# Designing a nanobody against a DUF1902 protein

The target is a DUF1902 domain-containing protein from the Burkholderia cepacia complex. Its site spans strands, neighbouring loops and a glutamate-rich helical surface.

Target: MSKVKVLALWDADAGVFSARSDDVRGFNVEAETMPELIREIEDMLPEMMRENGMEVGSGVDYEIDAQYHGVAHALEA

Starting nanobody: EVQLVESGGGLVQTGDSLRLSCAASGSDVGSSIMAWFRQAPGKQRELVARVYSSGNTRYADFAKVRFTISRDTAKQTVYLQMSSLRPEDTAVYYCAVREGSERYWGQGTQVTVSS

This is the structural model for those sequences.
Amino acid sequence: MSKVKVLALWDADAGVFSARSDDVRGFNVEAETMPELIREIEDMLPEMMRENGMEVGSGVDYEIDAQYHGVAHALEA
Amino acid sequence: EVQLVESGGGLVQTGDSLRLSCAASGSDVGSSIMAWFRQAPGKQRELVARVYSSGNTRYADFAKVRFTISRDTAKQTVYLQMSSLRPEDTAVYYCAVREGSERYWGQGTQVTVSS
Repeated sequence: MSKVKVLALWDADAGVFSARSDDVRGFNVEAETMPELIREIEDMLPEMMRENGMEVGSGVDYEIDAQYHGVAHALEA
Repeated sequence: EVQLVESGGGLVQTGDSLRLSCAASGSDVGSSIMAWFRQAPGKQRELVARVYSSGNTRYADFAKVRFTISRDTAKQTVYLQMSSLRPEDTAVYYCAVREGSERYWGQGTQVTVSS
């Protein structure tokens, strides 16, 4: 089985990264930082995979594709 | 259209408890991420608690002991039980729902804790 692909998007209004996966229906987590997001993924991805009838084994290989959109403001000189 | 209506805020004294409610329409609470945020005057909005569609909960550090998030999917309502309130908990409390990549906010309910 290929690595599970996790898409993480920055939600500026909430100040969190939101994560989901097209490979695992219903998998959704969010966190304020990437280290926290990784912990949420590792806490919940195996459980959601089992709920989808997917094999988990001794662990789950996954990778995160993250997108962050922001504005670098130009200070008036 | 998704609508969130917060209620239950008010003026209370230090040490009191309050229960905030958020009635949701146009969204299925049981399949969404529900959250409470708060914003004090002059400060940035901050997460208080969230509940995932699985029922798993997460709390900000300041809330872990004193606050409890819960939901009633039959009533499409999410709650924040606040105990041992302190003046620093004074803020507007916002309900939020996330469906996939979309997030919606309520209008907020004021909580004021006097010393």

Every structure here is predicted, and every verdict on binding is computed from those structures, not measured. Numbering runs sequentially along each chain, without an antibody scheme. Each trial mutates the baseline, the best binder so far.

## Trial 1: S53R

Problem: Binder Ser53, in CDR2, has no steady target contact. How does S53R affect the bound state?

Solution: It is predicted to be greatly destabilised. No reliable pose emerges, so contacts cannot explain why arginine fares badly in this setting.

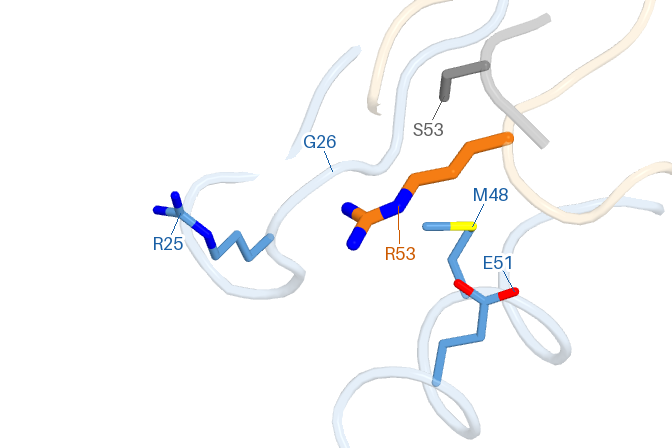
S53R near target Arg25, Gly26, Met48 and Glu51, with the old side chain gray, the new orange and target residues blue. In every panel, a dashed line is a polar contact in that particular model; the description keeps to bonds found in a majority of the models.

## Trial 2: R50D+N56D

Problem: In CDR2, Arg50 forms a salt bridge with target Glu30, and Asn56 grazes target Met44. Does R50D+N56D weaken binding?

Solution: Yes, predicted binding is much weaker, and placement is uncertain. Trading a salt bridge for added negative charge probably suits this acidic surface poorly.

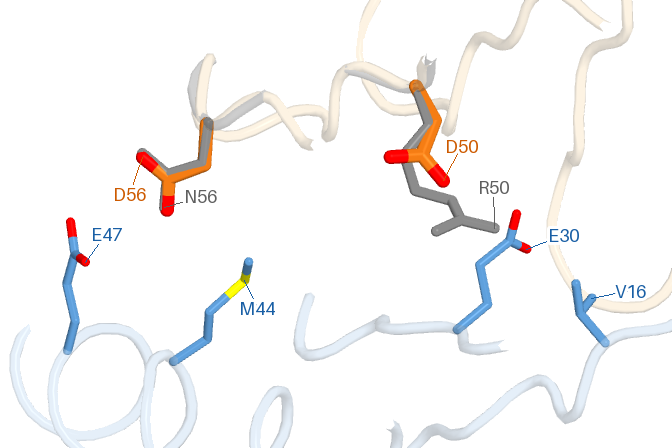
R50D+N56D laid onto the baseline pose, near target Glu30, Met44 and Glu47.

## Trial 3: G100D

Problem: Gly100, in CDR3, brushes target Asn28. Does G100D make a better or worse binder?

Solution: A better one, by prediction. Asp100 also just brushes Asn28, so contacts leave the gain unexplained; replacing glycine may steady the loop. G100D is kept.

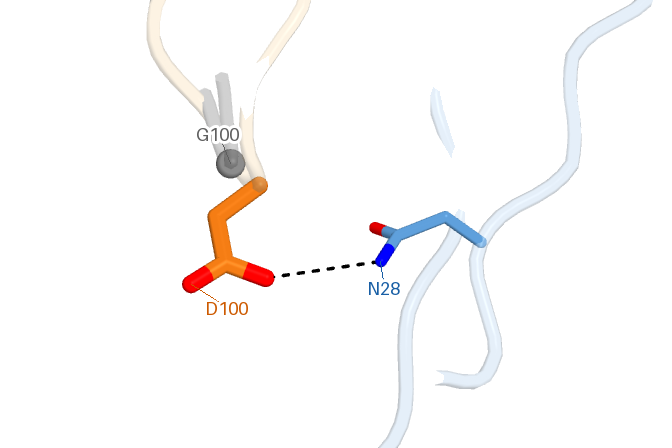
G100D beside target Asn28.

## Trial 4: D100N

Problem: Binder Asp100 lightly touches target Asn28. After D100N, how does binding compare with the baseline?

Solution: Predicted binding is comparable. Asn100 grazes target Arg20 and Asn28, and the tie suggests that charge is not essential here at this stage. Asp100 stays.

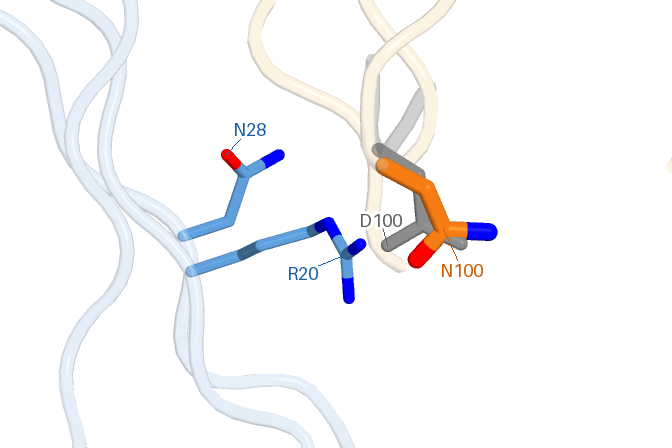
D100N beside target Arg20 and Asn28.

## Trial 5: I33P+Y52H

Problem: Ile33, in CDR1, rests on target Asn28. Tyr52, in CDR2, packs against target Val29 and Met44 and hydrogen-bonds to Glu40 and the Glu30 backbone. What does I33P+Y52H do to the bound state?

Solution: The model destabilises it. Pro33 touches Asn28 and Glu30. His52 keeps the backbone bond but loses Met44 and the Glu40 bond, while binder Arg58 swaps salt bridges with target Glu40 and Asp43 for one with Glu32. A loosened hold on the helix may be responsible.

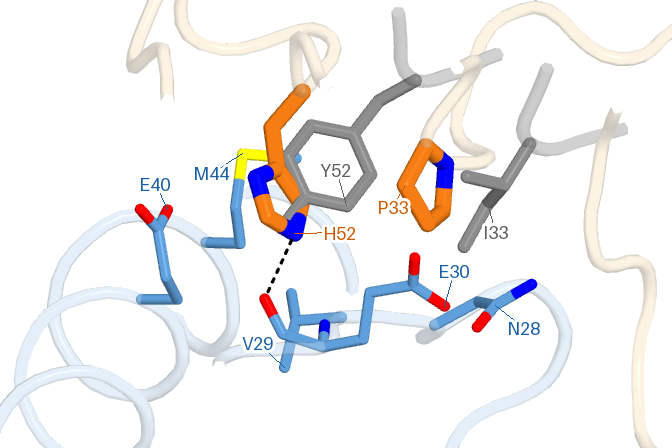
I33P+Y52H near target Asn28, Val29, Glu30, Glu40 and Met44.

## Trial 6: S101F

Problem: Ser101, in CDR3, barely reaches target Arg20. Does S101F give a weaker binder?

Solution: No, it is predicted to be stronger. Phe101 lies against target Leu7, Leu9, Ser18, Ala19 and Arg20, probably burying a nonpolar strand surface that serine leaves exposed. Binder Ile33 and Asp100 also gain packing. S101F is kept.

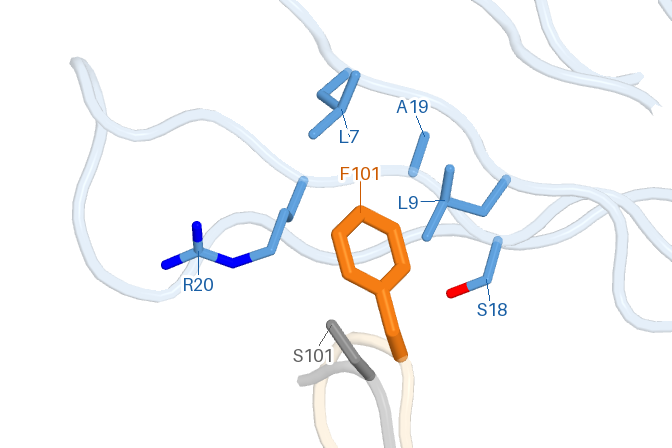
S101F with target Leu7, Leu9, Ser18, Ala19 and Arg20.

## Trial 7: Y52F+N56I+R58K+D100S

Problem: Binder Tyr52 hydrogen-bonds to target Glu30 and Glu40, Asn56 grazes Met44, Arg58 pairs with Glu40 and Asp43, and Asp100 now pairs with Arg20. Is Y52F+N56I+R58K+D100S better or worse?

Solution: Far worse, in the prediction. Phe52 still packs but loses both hydrogen bonds, and Ile56 makes no lasting contact. Lys58 retains both salt bridges, while Ser100 offers Arg20 a hydrogen bond instead of a charge. The lost polar contacts plausibly matter, though no mutation is isolated.

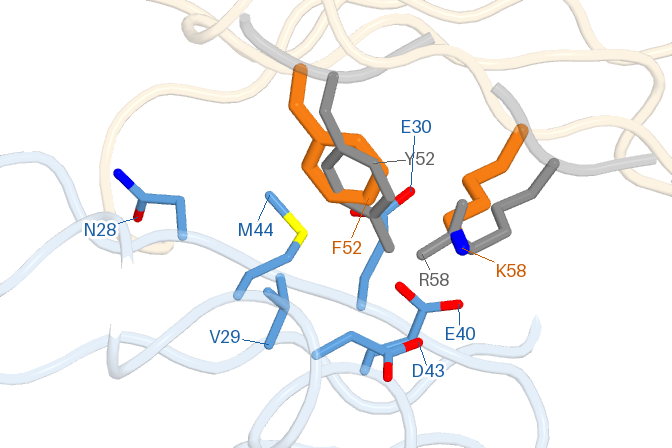
Y52F and R58K near target Val29, Glu30, Glu40, Asp43 and Met44.

## Trial 8: R98L+D100G+F101S+R103Q

Problem: In CDR3, Arg98 pairs with target Asp11 and Glu30, Asp100 with Arg20, and Arg103 with Asp11, while Phe101 covers the strands. How does R98L+D100G+F101S+R103Q compare with the baseline?

Solution: It is expected to bind far worse, and has no dependable pose. Removing the charges and the ring together probably leaves CDR3 little to hold with.

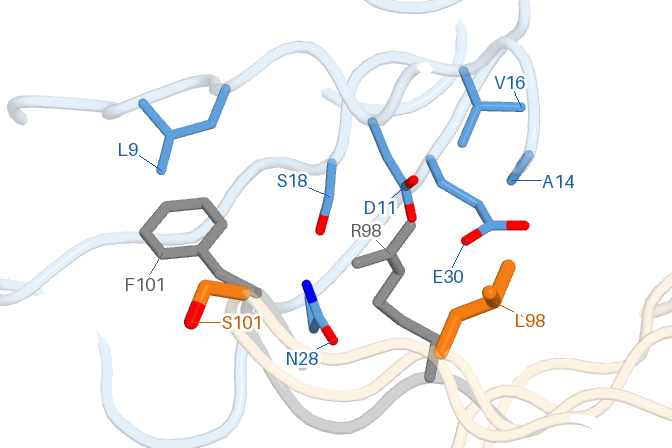
R98L and F101S laid onto the baseline pose, near target Leu9, Asp11, Ser18 and Glu30.

## Trial 9: S31G+S32A

Problem: Neither Ser31 nor Ser32, in CDR1, steadily touches the target. How does S31G+S32A affect the bound state?

Solution: It is predicted to be stabilised. The new residues make no steady contact either, so any benefit may lie in loop shape. Both are kept.

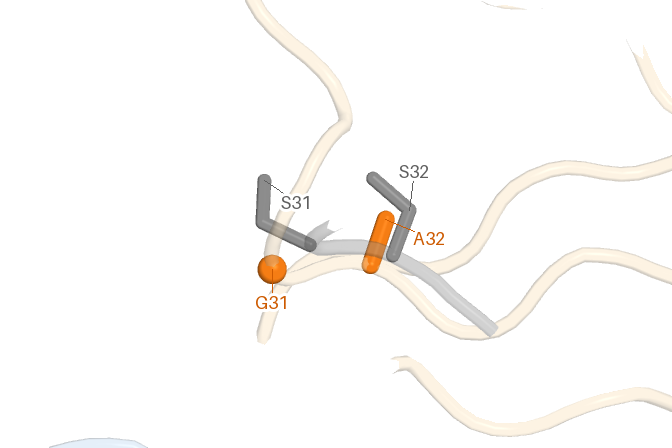
S31G+S32A, with no target residue close enough to draw.

## Trial 10: Y52W+E99L

Problem: Binder Tyr52 bonds to target Glu40 and the Glu30 backbone, and Glu99, in CDR3, skims Asn28. Does Y52W+E99L weaken binding?

Solution: Yes, greatly, according to the model. Trp52 packs on Glu40 and Met44 but trades both bonds for one to the Asn28 backbone. Leu99 only skims Asn28, and binder Arg50 loses a salt bridge with target Glu32. The larger ring may fit poorly in these surroundings.

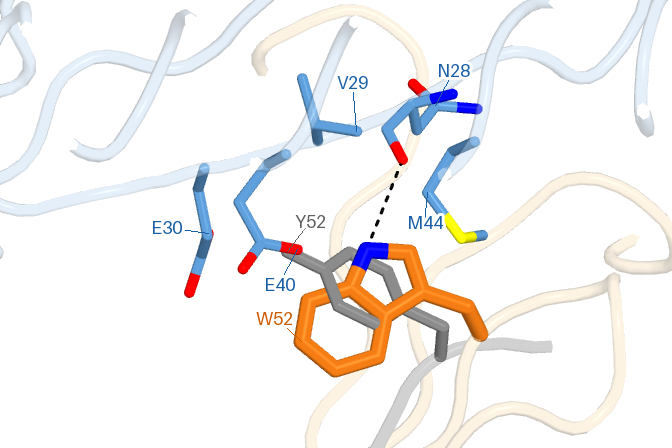
Y52W near target Asn28, Val29, Glu30, Glu40 and Met44.

## Trial 11: Y52D

Problem: Binder Tyr52 rests on target Val29 and Met44 while bonding to Glu30 and Glu40. Does Y52D make a better or worse binder?

Solution: A much worse one, as modelled. Asp52 loses these contacts and puts negative charge near Glu40, which likely repels it. Binder Arg58 also loses its bridge to target Asp43.

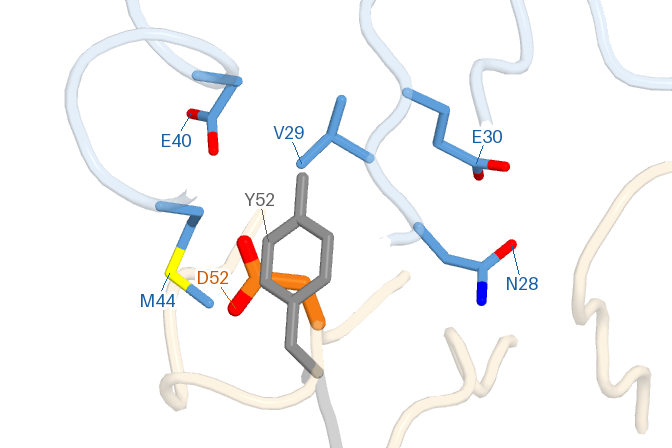
Y52D near target Val29, Glu30, Glu40 and Met44.

## Trial 12: Y52V+R98E+E99S+D100G

Problem: Binder Tyr52 links target Glu30 and Glu40, Arg98 pairs with Asp11 and Glu30, Glu99 skims Asn28, and Asp100 pairs with Arg20. How does Y52V+R98E+E99S+D100G compare with the baseline?

Solution: Predicted binding is far worse, and the model cannot place the binder with confidence. Reversing a charge between two target acids is one plausible cause, and losing the tyrosine ring another.

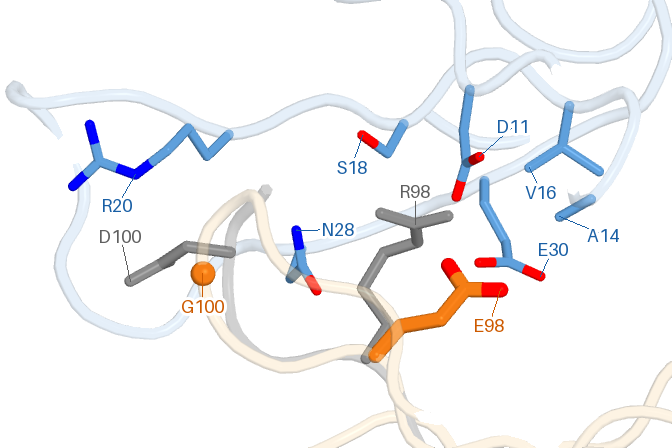
R98E and D100G laid onto the baseline pose, near target Asp11, Arg20, Asn28 and Glu30.

## Trial 13: R103Q

Problem: Arg103, in CDR3, forms salt bridges with target Asp11 and Asp13. What does R103Q do to the bound state?

Solution: It is computed to be less stable. Gln103 merely grazes target Asp11, Ala14 and Glu30. Binder Arg45 and Trp105 pick up bonds to Asp13, but these apparently cannot replace the lost positive charge.

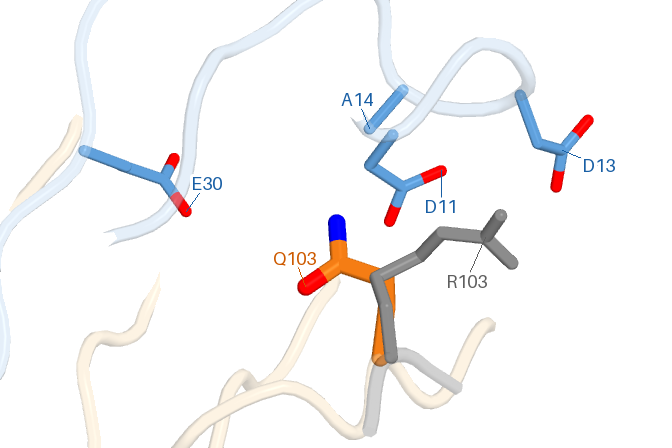
R103Q near target Asp11, Asp13, Ala14 and Glu30.

## Trial 14: Y52K

Problem: Binder Tyr52 combines nonpolar packing with hydrogen bonds to target Glu30 and Glu40. Is Y52K a weaker binder?

Solution: Yes, it is predicted to be far weaker, with no trustworthy pose. Despite the nearby acids, a flexible positive side chain seems a poor substitute for a hydrogen-bonding ring.

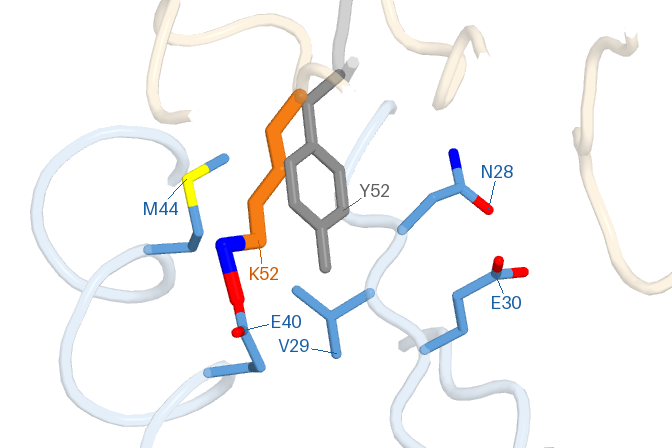
Y52K near target Val29, Glu30, Glu40 and Met44.

## Trial 15: G31S+T57E+D100G+F101S

Problem: Gly31 and CDR2's Thr57 lack steady target contacts. Binder Asp100 pairs with target Arg20, and Phe101 covers the strands around Leu7 and Leu9. Is G31S+T57E+D100G+F101S better or worse?

Solution: Far worse, by prediction. Ser31, Glu57 and Ser101 hold no steady contact, Gly100 only brushes target Asn28, and binder Ile33 loses packing. Uncovering the strands probably contributes, consistent with trial 6.

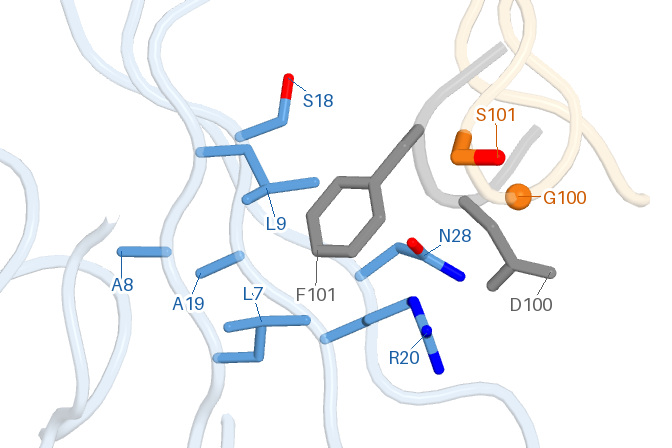
D100G and F101S near target Leu7, Leu9, Ser18, Arg20 and Asn28.

## Trial 16: I33T+Y52W+S53R+E99L

Problem: Binder Ile33 packs along target Asn28 to Glu30, Tyr52 bonds to Glu30 and Glu40, Ser53 has no steady partner, and Glu99 skims Asn28. How does I33T+Y52W+S53R+E99L compare with the baseline?

Solution: It is predicted to bind better, in a shifted pose. Thr33 hydrogen-bonds to the target backbone at Asn28 and Glu30. Trp52 bonds to the Glu30 backbone and packs on Glu36 and Glu40. Arg53 lies on Met44 and pairs with Glu47 and Glu51, while Leu99 settles against Asn28.

Three of these mutations fared badly in trials 1 and 10. The shift may let them fit together, but the new I33T is never tested alone and cannot take sole credit. All four are kept.

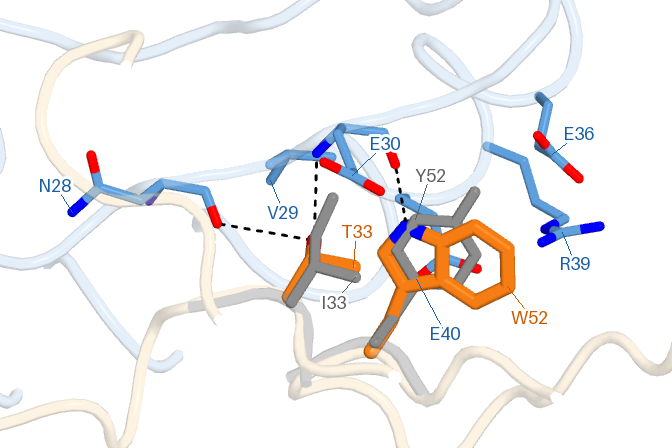
I33T and Y52W near target Asn28, Val29, Glu30, Glu36 and Glu40, with the old binder laid onto the new pose.

## What this target wants

The best design comes from trial 16 and carries S31G+S32A+I33T+Y52W+S53R+E99L+G100D+S101F. Its interface is confidently modelled, and its predicted binding far exceeds that of the start.

Final nanobody: EVQLVESGGGLVQTGDSLRLSCAASGSDVGGATMAWFRQAPGKQRELVARVWRSGNTRYADFAKVRFTISRDTAKQTVYLQMSSLRPEDTAVYYCAVRLDFERYWGQGTQVTVSS

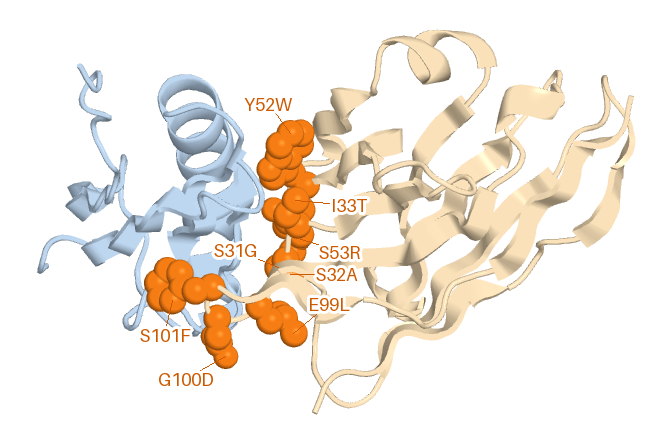
The final complex, with the target pale blue, the binder pale orange and side chains that differ from the start as orange spheres.

The predictions favor positive charge facing the target's acids: binder Arg50, Arg98 and Arg103 around target Glu30, with Arg98 also reaching Asp11, and Arg50 and Arg58 reaching Glu32. They favor an aromatic ring at binder position 101 over target Leu7 and Leu9, beside aspartate at 100 facing Arg20, although asparagine did as well before the ring arrived.

At binder position 52, they favor a large ring that hydrogen-bonds to the target's Glu30 backbone. Tyrosine serves in the earlier pose. Tryptophan is favored only alongside Thr33, Arg53 and Leu99, where binder Gly31 and Thr33 bond to the target backbone and Ser54 and Asn56 bond to Glu40.

The predictions argue against acids at binder positions 50, 52 and 98, lysine at 52, stripping CDR3 of its charges or ring, and assuming that a mutation behaves alike in every combination.